Side-chain replacements in a nanobody against a FlgN family protein

The target is a FlgN family protein from Caldicellulosiruptor: MYEKLINLLEKKEELVDKFLELTNLQQEYILNDNFDELSEIVDKKAKLIERINILDDEFIKEFEGIKKAKNIKSFDEITDIDKETGILLKSLTSSIMEKLKVIKDIDEKNNILIRAKFDEVKRTIKTLRYKKEAIKDYTSYKQMDYHSGFDRKE

The starting binder is a nanobody (VHH) of 121 residues: DVQLVESGGGLVQPGGSLRLSCAASGFTFSIYRLGWFRQAPGKEREFIGSIYRRSGSTFYAVSEKGRFTISRDNSKNTLYLQMNSLRPEDTAVYYCAADNNGGPSTAPDYWGQGTLVTVSS

Predicted structure:
């Protein structure tokens, strides 16, 4: 009855480990101004999220089936699980939850770092265009696009 | 209770190979995530890799680029670390670890006592 739940959590644990690895690599690339490769990391993370969401949907479906079969409403009401299966489910869940918390903490730092880098670039571009505009007021140059695409969340 | 005992450490020449063993007792081998860590003098403890609970799939730190291989023998309740092409910077105390609740990176539940590997000419 619980074998499919365990299998889904085992797969999720492996995917979350890959996600954490990419999240650490993302931080390294931000810190080293290695922005050309960040797009590939973001794409890989998005694909992992899609796979994790599929596993989560399957887990929910399987768990709902167990709740109906045992006439229960929550996981806490399960009383007939053998000791080793219970340990394994708890261990996998705890491992995944701890890693997701670490990922969240690193992602929050990465968002702060990348915003600081973008703000630095914006100031540099603005300064260069201001200097160009001062020179080009002899020669009629115009305009920079100040707001294009840099202020996205999620 | 869970016990982990490492063995197989010692002095080895650069370029040499060494296999570490970790004898485990007091638990069902397949419900724990098992792994290897090391600590070089003056450095923080470093994750090498781990083996997943039931699947036996392995996960290695990015820095471990194919010189080290983790395996296990469930009939002997033993985890192995095969180290090839050893370098002086591999000198460290090597630890076996078992994790019941957490991830591999920061706080395994159980640790062995460690075995010293020295790579020197």
């Amino acid at each position: 009855m619980y074998e499919k739940l365990i299998n889904l959590l085992e797969k999720k644990e492996e995917l979350v480990d890959k996600f954490l690895e990419l999240t650490n690599l993302q931080q390294e690339y931000i810190l080293n101004d290695n922005f050309d490769e960040l797009s590939e990391i973001v794409d890989k993370k998005a694909k992992l999220i899609e796979r994790i969401n599929i596993l989560d949907d399957e887990f929910i479906k399987e768990f709902e089936g167990i709740k109906k079969a045992k006439n229960i409403k929550s996981f806490d009401e399960i009383t007939d699980i053998d000791k080793e299966t219970g340990i394994l489910l708890k261990s996998l869940t705890s491992s995944i939850m701890e890693k997701l918390k670490v990922i969240k903490d690193i992602d929050e730092k990465n968002n702060i770092l990348i915003r600081a880098k973008f703000d630095e670039v914006k100031r540099t571009i603005k300064t260069l265009r201001y200097k160009k505009e001062a020179i080009k007021d002899y020669t009629s140059y115009k305009q920079m696009d100040y707001h294009s695409g840099f202020d996205r969340k999620e | 209770d869970v016990q982990l005992v490492e063995s197989g450490g010692g002095l080895v020449q650069p370029g040499g190979s060494l296999r570490l063993s970790c004898a485990a007792s007091g638990f069902t081998f397949s419900i724990y995530r098992l792994g290897w860590f090391r600590q070089a003098p003056g450095k923080e403890r470093e994750f090498i890799g781990s083996i997943y609970r039931r699947s036996g799939s392995t996960f290695y730190a990015v820095s471990e680029k194919g010189r080290f291989t983790i395996s296990r023998d469930n009939s002997k309740n033993t985890l192995y670390l095969q180290m090839n092409s050893l370098r002086p910077e591999d000198t460290a105390v090597y630890y076996c670890a078992a994790d019941n609740n957490g991830g591999p990176s920061t706080a395994p539940d159980y640790w062995g006592q460690g075995t010293l590997v020295t790579v020197s000419s």

The site lies on two helical stretches of the target. One is strongly acidic and presents Glu3, Glu10, Glu13, Glu14, Asp17 and Glu21. The other, from Glu84 to Val102, mixes the hydrophobic Ile87, Leu88 and Leu92 with the polar Ser91, Ser95, Glu98 and Lys99. The nanobody's CDR1 and CDR2 loops reach both stretches, while CDR3 lies mainly along the second. Residues are numbered sequentially along each chain, without an antibody numbering scheme.

None of these binders has been made or tested, so all structures and binding effects are predictions. Each round makes replacements in the baseline, the best binder up to that point, and is compared with it.

Round 1 pairs Tyr52Arg in CDR2 with Thr106Ser in CDR3, and predicted binding is weaker. In the baseline, Tyr52 rests against the target's Glu13 and Glu14 and hydrogen bonds to Asp17, while Thr106 only grazes target Glu98. Arginine might seem a natural partner for these acids, but it lacks the flat, rigid ring that may matter here. The variant has no reliable modelled placement, so its contacts are unknown.

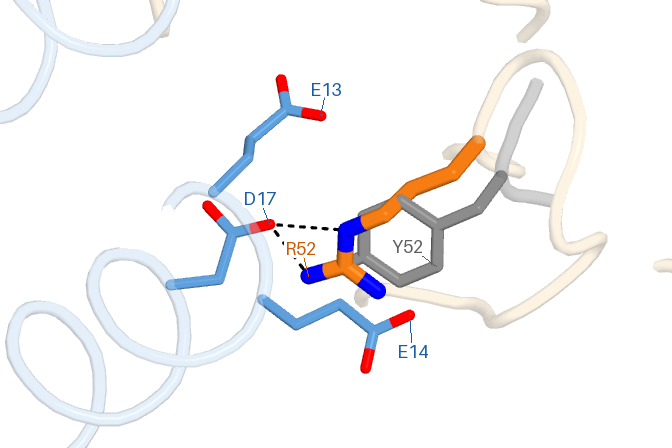
Tyr52Arg is shown with the old side chain in gray, the new one in orange, and target Glu13, Glu14 and Asp17 in blue. Each close-up shows one of several predicted models, with close polar atoms joined by dashes; a bond that most other predictions lack is treated as absent in the text.

Round 2 tries Arg53Trp in CDR2 with Thr106Arg, and the variant ranks far lower. The binder's Arg53 spans both target stretches, forming a salt bridge with Glu13, lying against Leu88, Ser91 and Leu92, and hydrogen bonding to Ser91. Tryptophan could cover the leucines but cannot supply the salt bridge. That may contribute to the loss, although the variant's position is uncertain and Arg106 could share the blame.

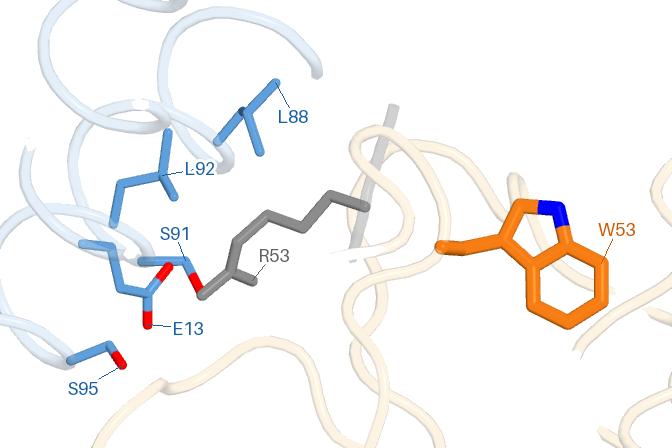
Arg53Trp is shown among target Glu13, Leu88, Ser91, Leu92 and Ser95.

Round 3 combines Tyr52Arg with Gly103Leu in CDR3, for a large predicted loss. The binder again gives up the ring that lies on target Glu13 and Glu14, whereas Gly103 has only a faint contact with target Lys99 to lose. No dependable complex emerges to show what either new side chain does, and the starting design remains the baseline.

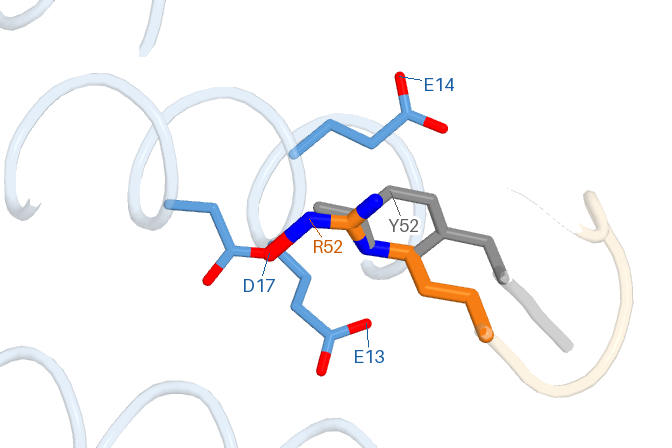
Tyr52Arg appears beside target Glu13, Glu14 and Asp17.

Round 4 makes Thr28Arg in CDR1 together with Gly103Leu, and predicted binding is stronger. Where Thr28 touches and hydrogen bonds to target Glu84, Arg28 forms a salt bridge with it. Leu103 turns the faint contact with target Lys99 into a backbone hydrogen bond, while the binder's Arg53 stops packing against target Ser91. Either replacement could account for the gain, and both enter the baseline. Leucine is evidently tolerated at 103, which casts suspicion on Tyr52Arg in the previous round.

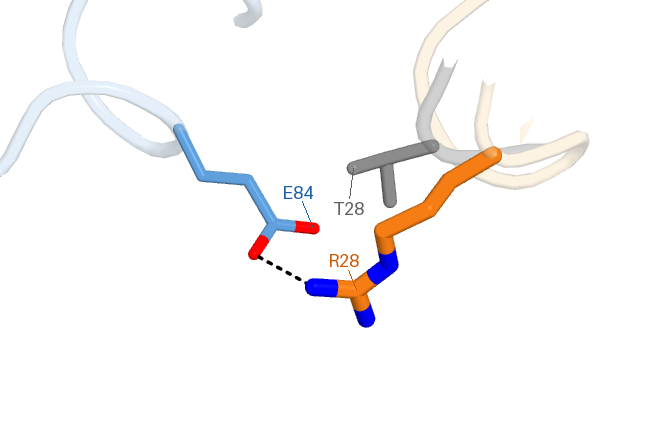
Thr28Arg is shown next to target Glu84.

Round 5 applies Arg28Thr and Leu34Met, both in CDR1, and predicted binding is essentially unchanged. The salt bridge to target Glu84 gives way to a glancing contact, and neither leucine nor methionine at 34 engages the target steadily. Elsewhere, the binder's Arg54 gains packing against target Leu88, and its Ser55 a hydrogen bond to target Glu14. The salt bridge may be worth little, or these shifts may offset its removal. The baseline is kept.

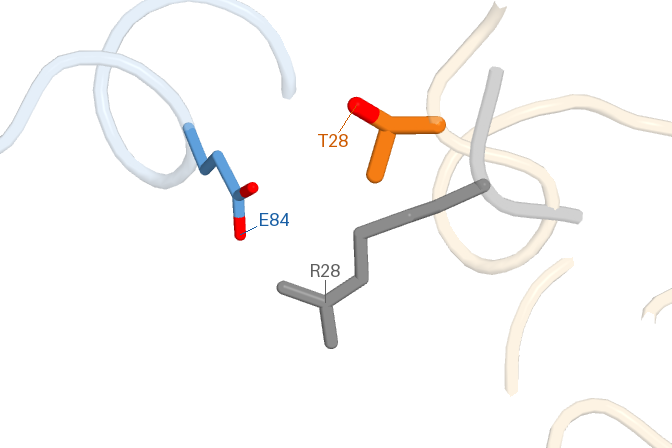
Arg28Thr is shown with target Glu84.

In round 6, Arg28Thr comes with Ala107Ser in CDR3, and the variant ranks about level with the baseline. Thr28 again hardly reaches target Glu84, and position 107 has no lasting target contact before or after. This also suggests that the Glu84 salt bridge is dispensable, as ion pairs exposed to water often are. Neither replacement is carried forward.

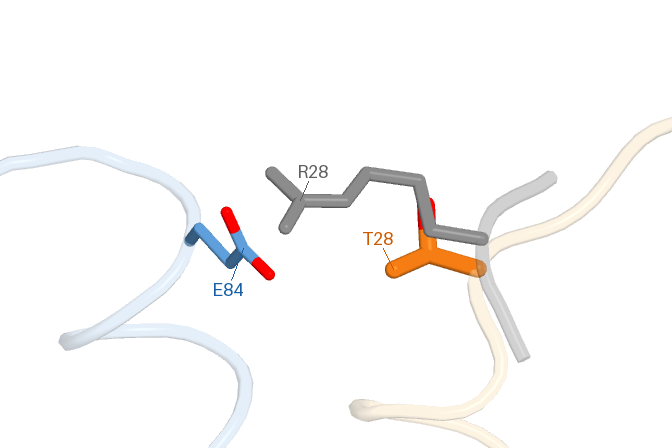
Target Glu84 is drawn beside the binder's Arg28Thr.

Round 7 joins Arg28Thr to Gly102Phe in CDR3, and the modelled interaction gets stronger. The salt bridge to target Glu84 goes as before. Gly102 brushes the target's Glu13, Ser95 and Lys99, yet Phe102 holds no steady contact at all. Around it, the binder's Asn100 now packs against target Ser91 and hydrogen bonds to that residue's backbone in place of its earlier bond, and the binder's Arg54 settles on target Leu88. Hydrogen bonds from binder Arg53 to target Ser91 and from binder Asn101 to target Ser95 disappear. Replacing a flexible glycine may reshape the loop, but the contacts give no clear explanation, and Gly102Phe is not tried alone. Both replacements pass into the baseline.

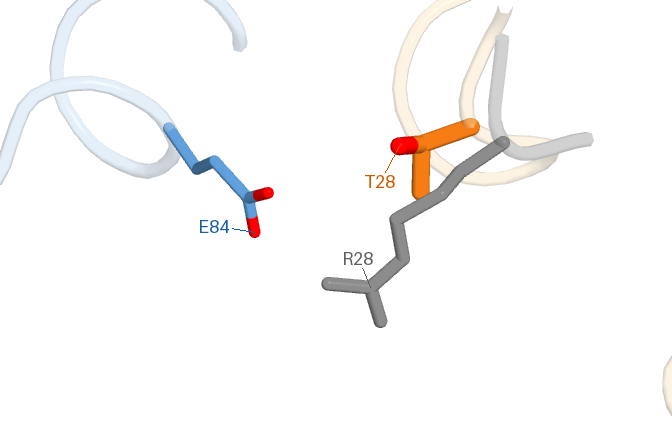
The close-up shows Arg28Thr and target Glu84.

Round 8 introduces Leu34Met and Thr106Ser, and the result is a predicted gain. Neither position holds a steady target contact with either its old or its new side chain. The binder's Ser57 gains a hydrogen bond to target Glu14, while its Arg54 loses packing against target Glu10 but keeps the salt bridge. The effect is presumably indirect, perhaps through how the loops sit, and cannot be assigned to one replacement. Both are carried forward.

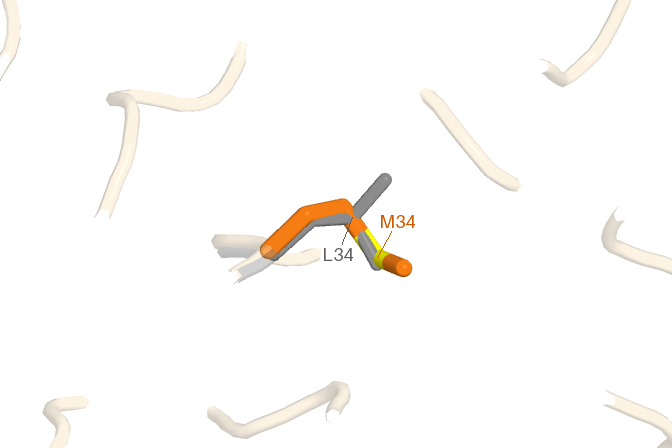
Leu34Met is shown with no target residue near enough to draw.

Round 9 tests Arg53Lys with Leu103Lys, and predicted binding is greatly reduced. In the baseline, Arg53 pairs with target Glu13 and leans on Leu92, and Leu103 now lies against the target's Glu98, Lys99 and Val102. The variant cannot be placed with confidence. Lysine at 53 keeps the charge but lacks arginine's broad, flat hydrogen-bonding group, while lysine at 103 would bring a positive charge near target Lys99. Either could be costly.

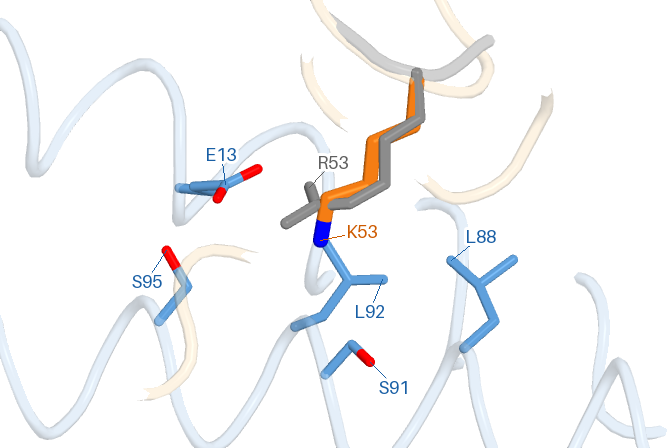
Arg53Lys, laid onto the baseline's pose, is shown with target Glu13, Leu88, Ser91, Leu92 and Ser95.

Round 10 makes Tyr52Arg and Arg54Ser in CDR2, and the design ranks far below the baseline. Arg54 forms salt bridges with the target's Glu3 and Glu10, hydrogen bonds to Asn7 and rests on Leu88. Serine is uncharged and probably too short to reach across these partners, and the Tyr52 ring is removed as well. No trustworthy pose results. The loop's net charge is the same, which suggests that the placement and shape of its side chains matter beyond total charge.

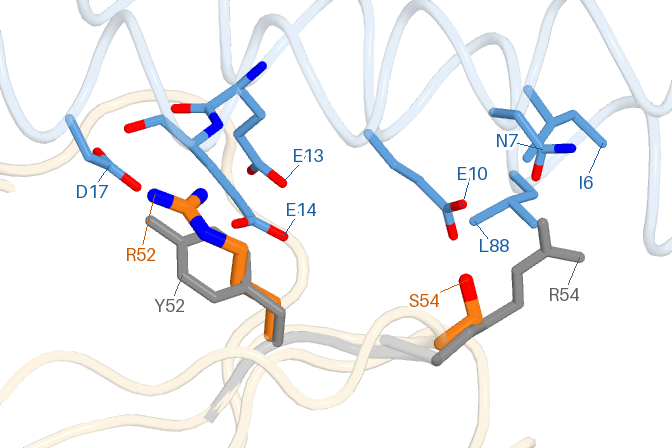
Arg54Ser and Tyr52Arg are overlaid on the baseline's pose near target Asn7, Glu10, Glu13, Glu14, Asp17 and Leu88.

Round 11 brings Ile31Pro in CDR1 together with Arg54Gln, and the modelled interaction gets much weaker. Pro31 touches target Ile87 and Leu88 just as isoleucine does. Gln54 lies against target Glu10 and Leu88 and makes a backbone hydrogen bond to Glu10, but the salt bridges and the bond to target Asn7 are gone. New contacts from binder Ser30 to target Glu84, and from binder Arg53 to target Glu10 and Leu88, do not compensate. The missing charge is a plausible cause, though proline may also strain CDR1.

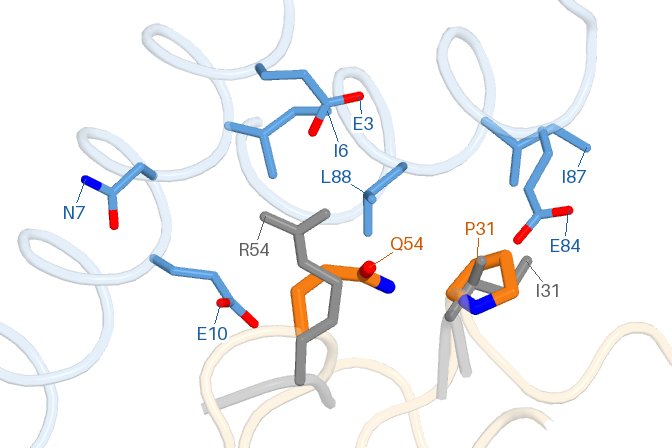
Arg54Gln and Ile31Pro are shown with target Glu3, Asn7, Glu10, Glu84, Ile87 and Leu88.

Round 12 pairs Ser57Thr in CDR2 with Leu103His, giving a large predicted loss. Thr57 keeps the hydrogen bond to target Glu14 and adds packing there. His103 still touches target Val102 but no longer Glu98 or Lys99, and the binder's Phe59 loses contact with target Asp17. A polar ring may fit the aliphatic parts of those target side chains less well than leucine, although threonine's extra methyl group could also disturb CDR2.

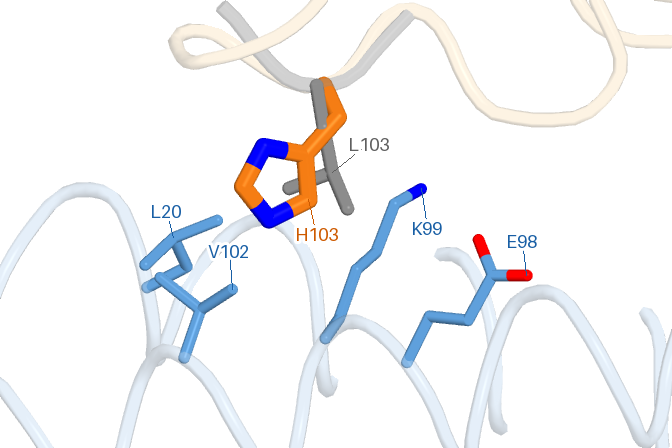
Leu103His appears among target Leu20, Glu98, Lys99 and Val102.

In round 13, the replacements are Arg33Lys in CDR1 and Arg53Tyr, and predicted binding is reduced. Arg33 forms salt bridges with target Glu13 and Asp17. Lys33 keeps only the one to Glu13, adds a hydrogen bond to target Ser95, and remains near the like charge of target Lys99. Tyr53 lies against the target's Glu10, Leu88 and Leu92, with a backbone hydrogen bond to Glu10, but cannot pair with Glu13 as arginine does. Some neighboring contacts are gained, yet binder Arg54 loses its salt bridge to target Glu10 and its bond to Asn7, and binder Ser55 lets go of target Glu14. The added packing seems not to repay the thinner polar network.

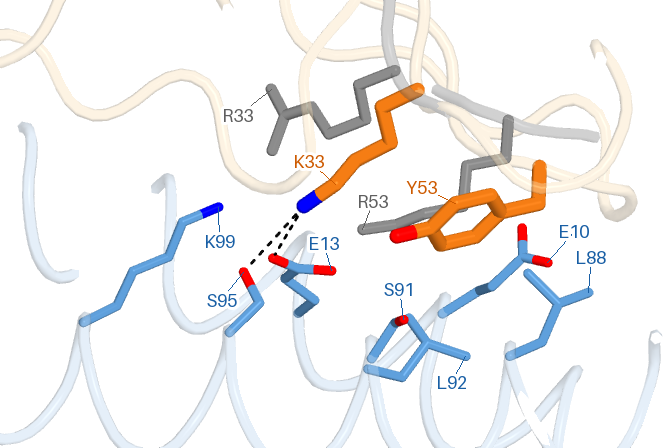
Arg53Tyr and Arg33Lys are shown with target Glu10, Glu13, Leu88, Leu92, Ser95 and Lys99.

Round 14 tries Thr28Lys with Asn101Lys in CDR3, and the variant ranks lower. Lys28 packs against target Glu84 and forms a salt bridge with it. Lys101 retains asparagine's contact with target Ser95 and its backbone hydrogen bond to Lys99, but only rests against target Glu98, to which asparagine hydrogen bonds. The binder's Leu103 also comes away from target Glu98 and Val102. A disturbed CDR3 probably outweighs a salt bridge that has already looked dispensable.

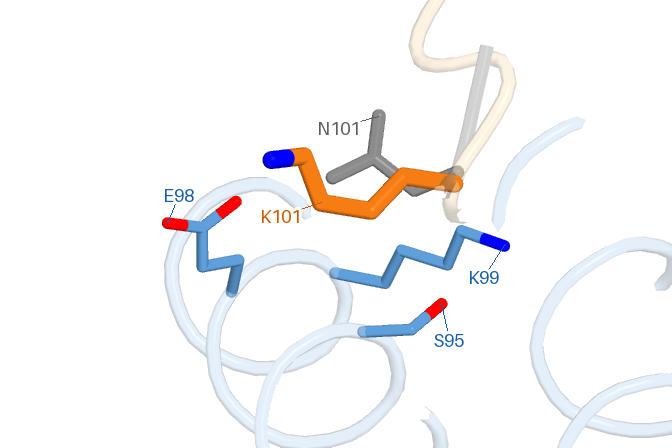
Asn101Lys is drawn beside target Ser95, Glu98 and Lys99.

Round 15 combines Tyr32Ser in CDR1 with Tyr52Arg, and predicted binding is far weaker. Tyr32 has no steady target contact, though its ring could support the loop, whereas Tyr52 engages the target's Glu13, Glu14 and Asp17. Like every other variant carrying Arg52, this one has no reliable placement. That pattern across different companions suggests that arginine suits the position poorly.

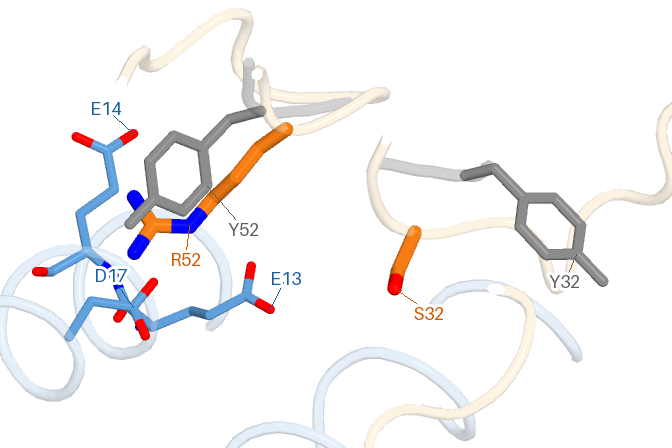
Tyr52Arg and Tyr32Ser are laid onto the baseline's pose with target Glu13, Glu14 and Asp17.

Round 16 applies Arg53Ser and Leu103Gly, and the predicted loss is large. Serine has neither the charge to pair with target Glu13 nor arginine's reach toward Leu92, and glycine leaves no side chain to cover the target's Glu98, Lys99 and Val102. The variant's pose is unresolved, so the share of each replacement is unknown.

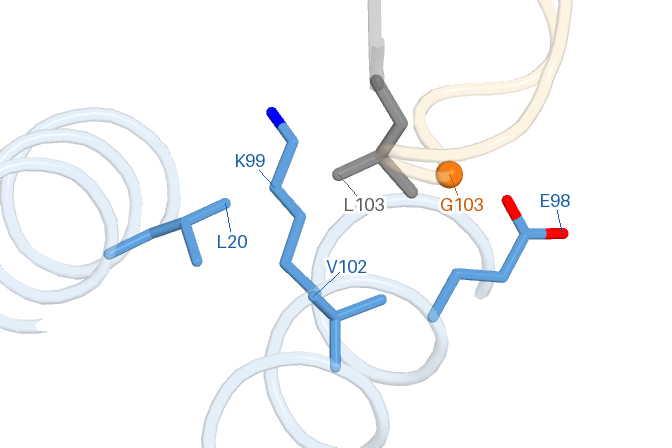
Leu103Gly is overlaid on the baseline's pose near target Leu20, Glu98, Lys99 and Val102.

Round 17 makes Tyr52His and Ser57Arg, and the design ranks much lower. Histidine keeps a ring but is shorter than tyrosine and may miss the hydrogen bond to target Asp17. Arginine at 57 could crowd the spot where a small serine bonds to target Glu14. Both readings are inferences, since no convincing complex is obtained.

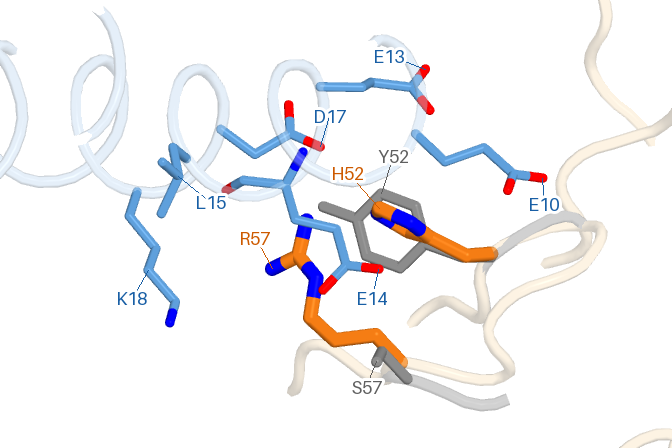
Tyr52His and Ser57Arg, placed on the baseline's pose, are shown with target Glu10, Glu13, Glu14, Asp17 and Lys18.

The best design overall comes from round 8 and ranks far higher than the start, from which it differs by Leu34Met, Gly102Phe, Gly103Leu and Thr106Ser. Its modelled interface is confident, and its sequence is: DVQLVESGGGLVQPGGSLRLSCAASGFTFSIYRMGWFRQAPGKEREFIGSIYRRSGSTFYAVSEKGRFTISRDNSKNTLYLQMNSLRPEDTAVYYCAADNNFLPSSAPDYWGQGTLVTVSS

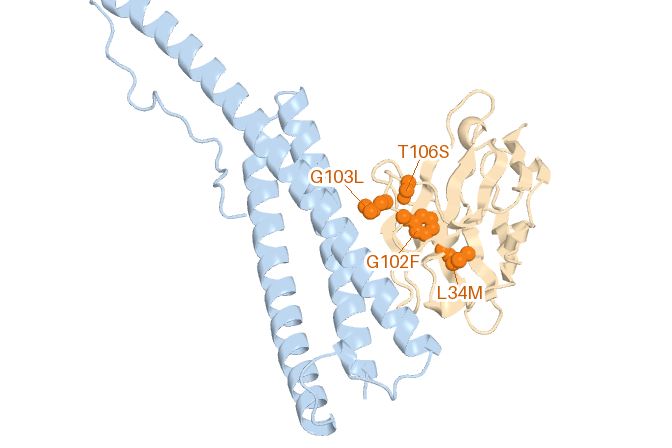
The final complex is shown with the target in pale blue, the binder in pale orange, and the side chains that differ from the start as orange spheres.

The predictions favor a binder that meets the acidic helix with precisely placed arginines: Arg33 for target Glu13 and Asp17, Arg53 for Glu13, and Arg54 for Glu3 and Glu10. The last two also reach the target's Leu92 and Leu88, respectively. Beside them, the favored binder has tyrosine at 52, small hydrogen-bonding serines at 55 and 57 facing target Glu14, and hydrophobic Phe59 and Val62 against target Glu21. Along the other helix, it uses Ile31 against target Ile87 and Leu88, asparagines at 100 and 101 to bond with target Ser91, Glu98 and Lys99, and an aliphatic leucine at 103 reaching target Val102. The binder's Met34, Phe102 and Ser106 accompany predicted gains without steady contacts of their own.

The predictions give little reason to add a positive charge at binder position 28. They disfavor variants that replace the three arginines or Tyr52, even with similar residues, and those that put a positive charge at 52, 57, 101 or 103, despite the acidic target residues nearby. Because the replacements come in pairs, these preferences are best supported where they recur, at binder positions 52, 53, 54 and 103.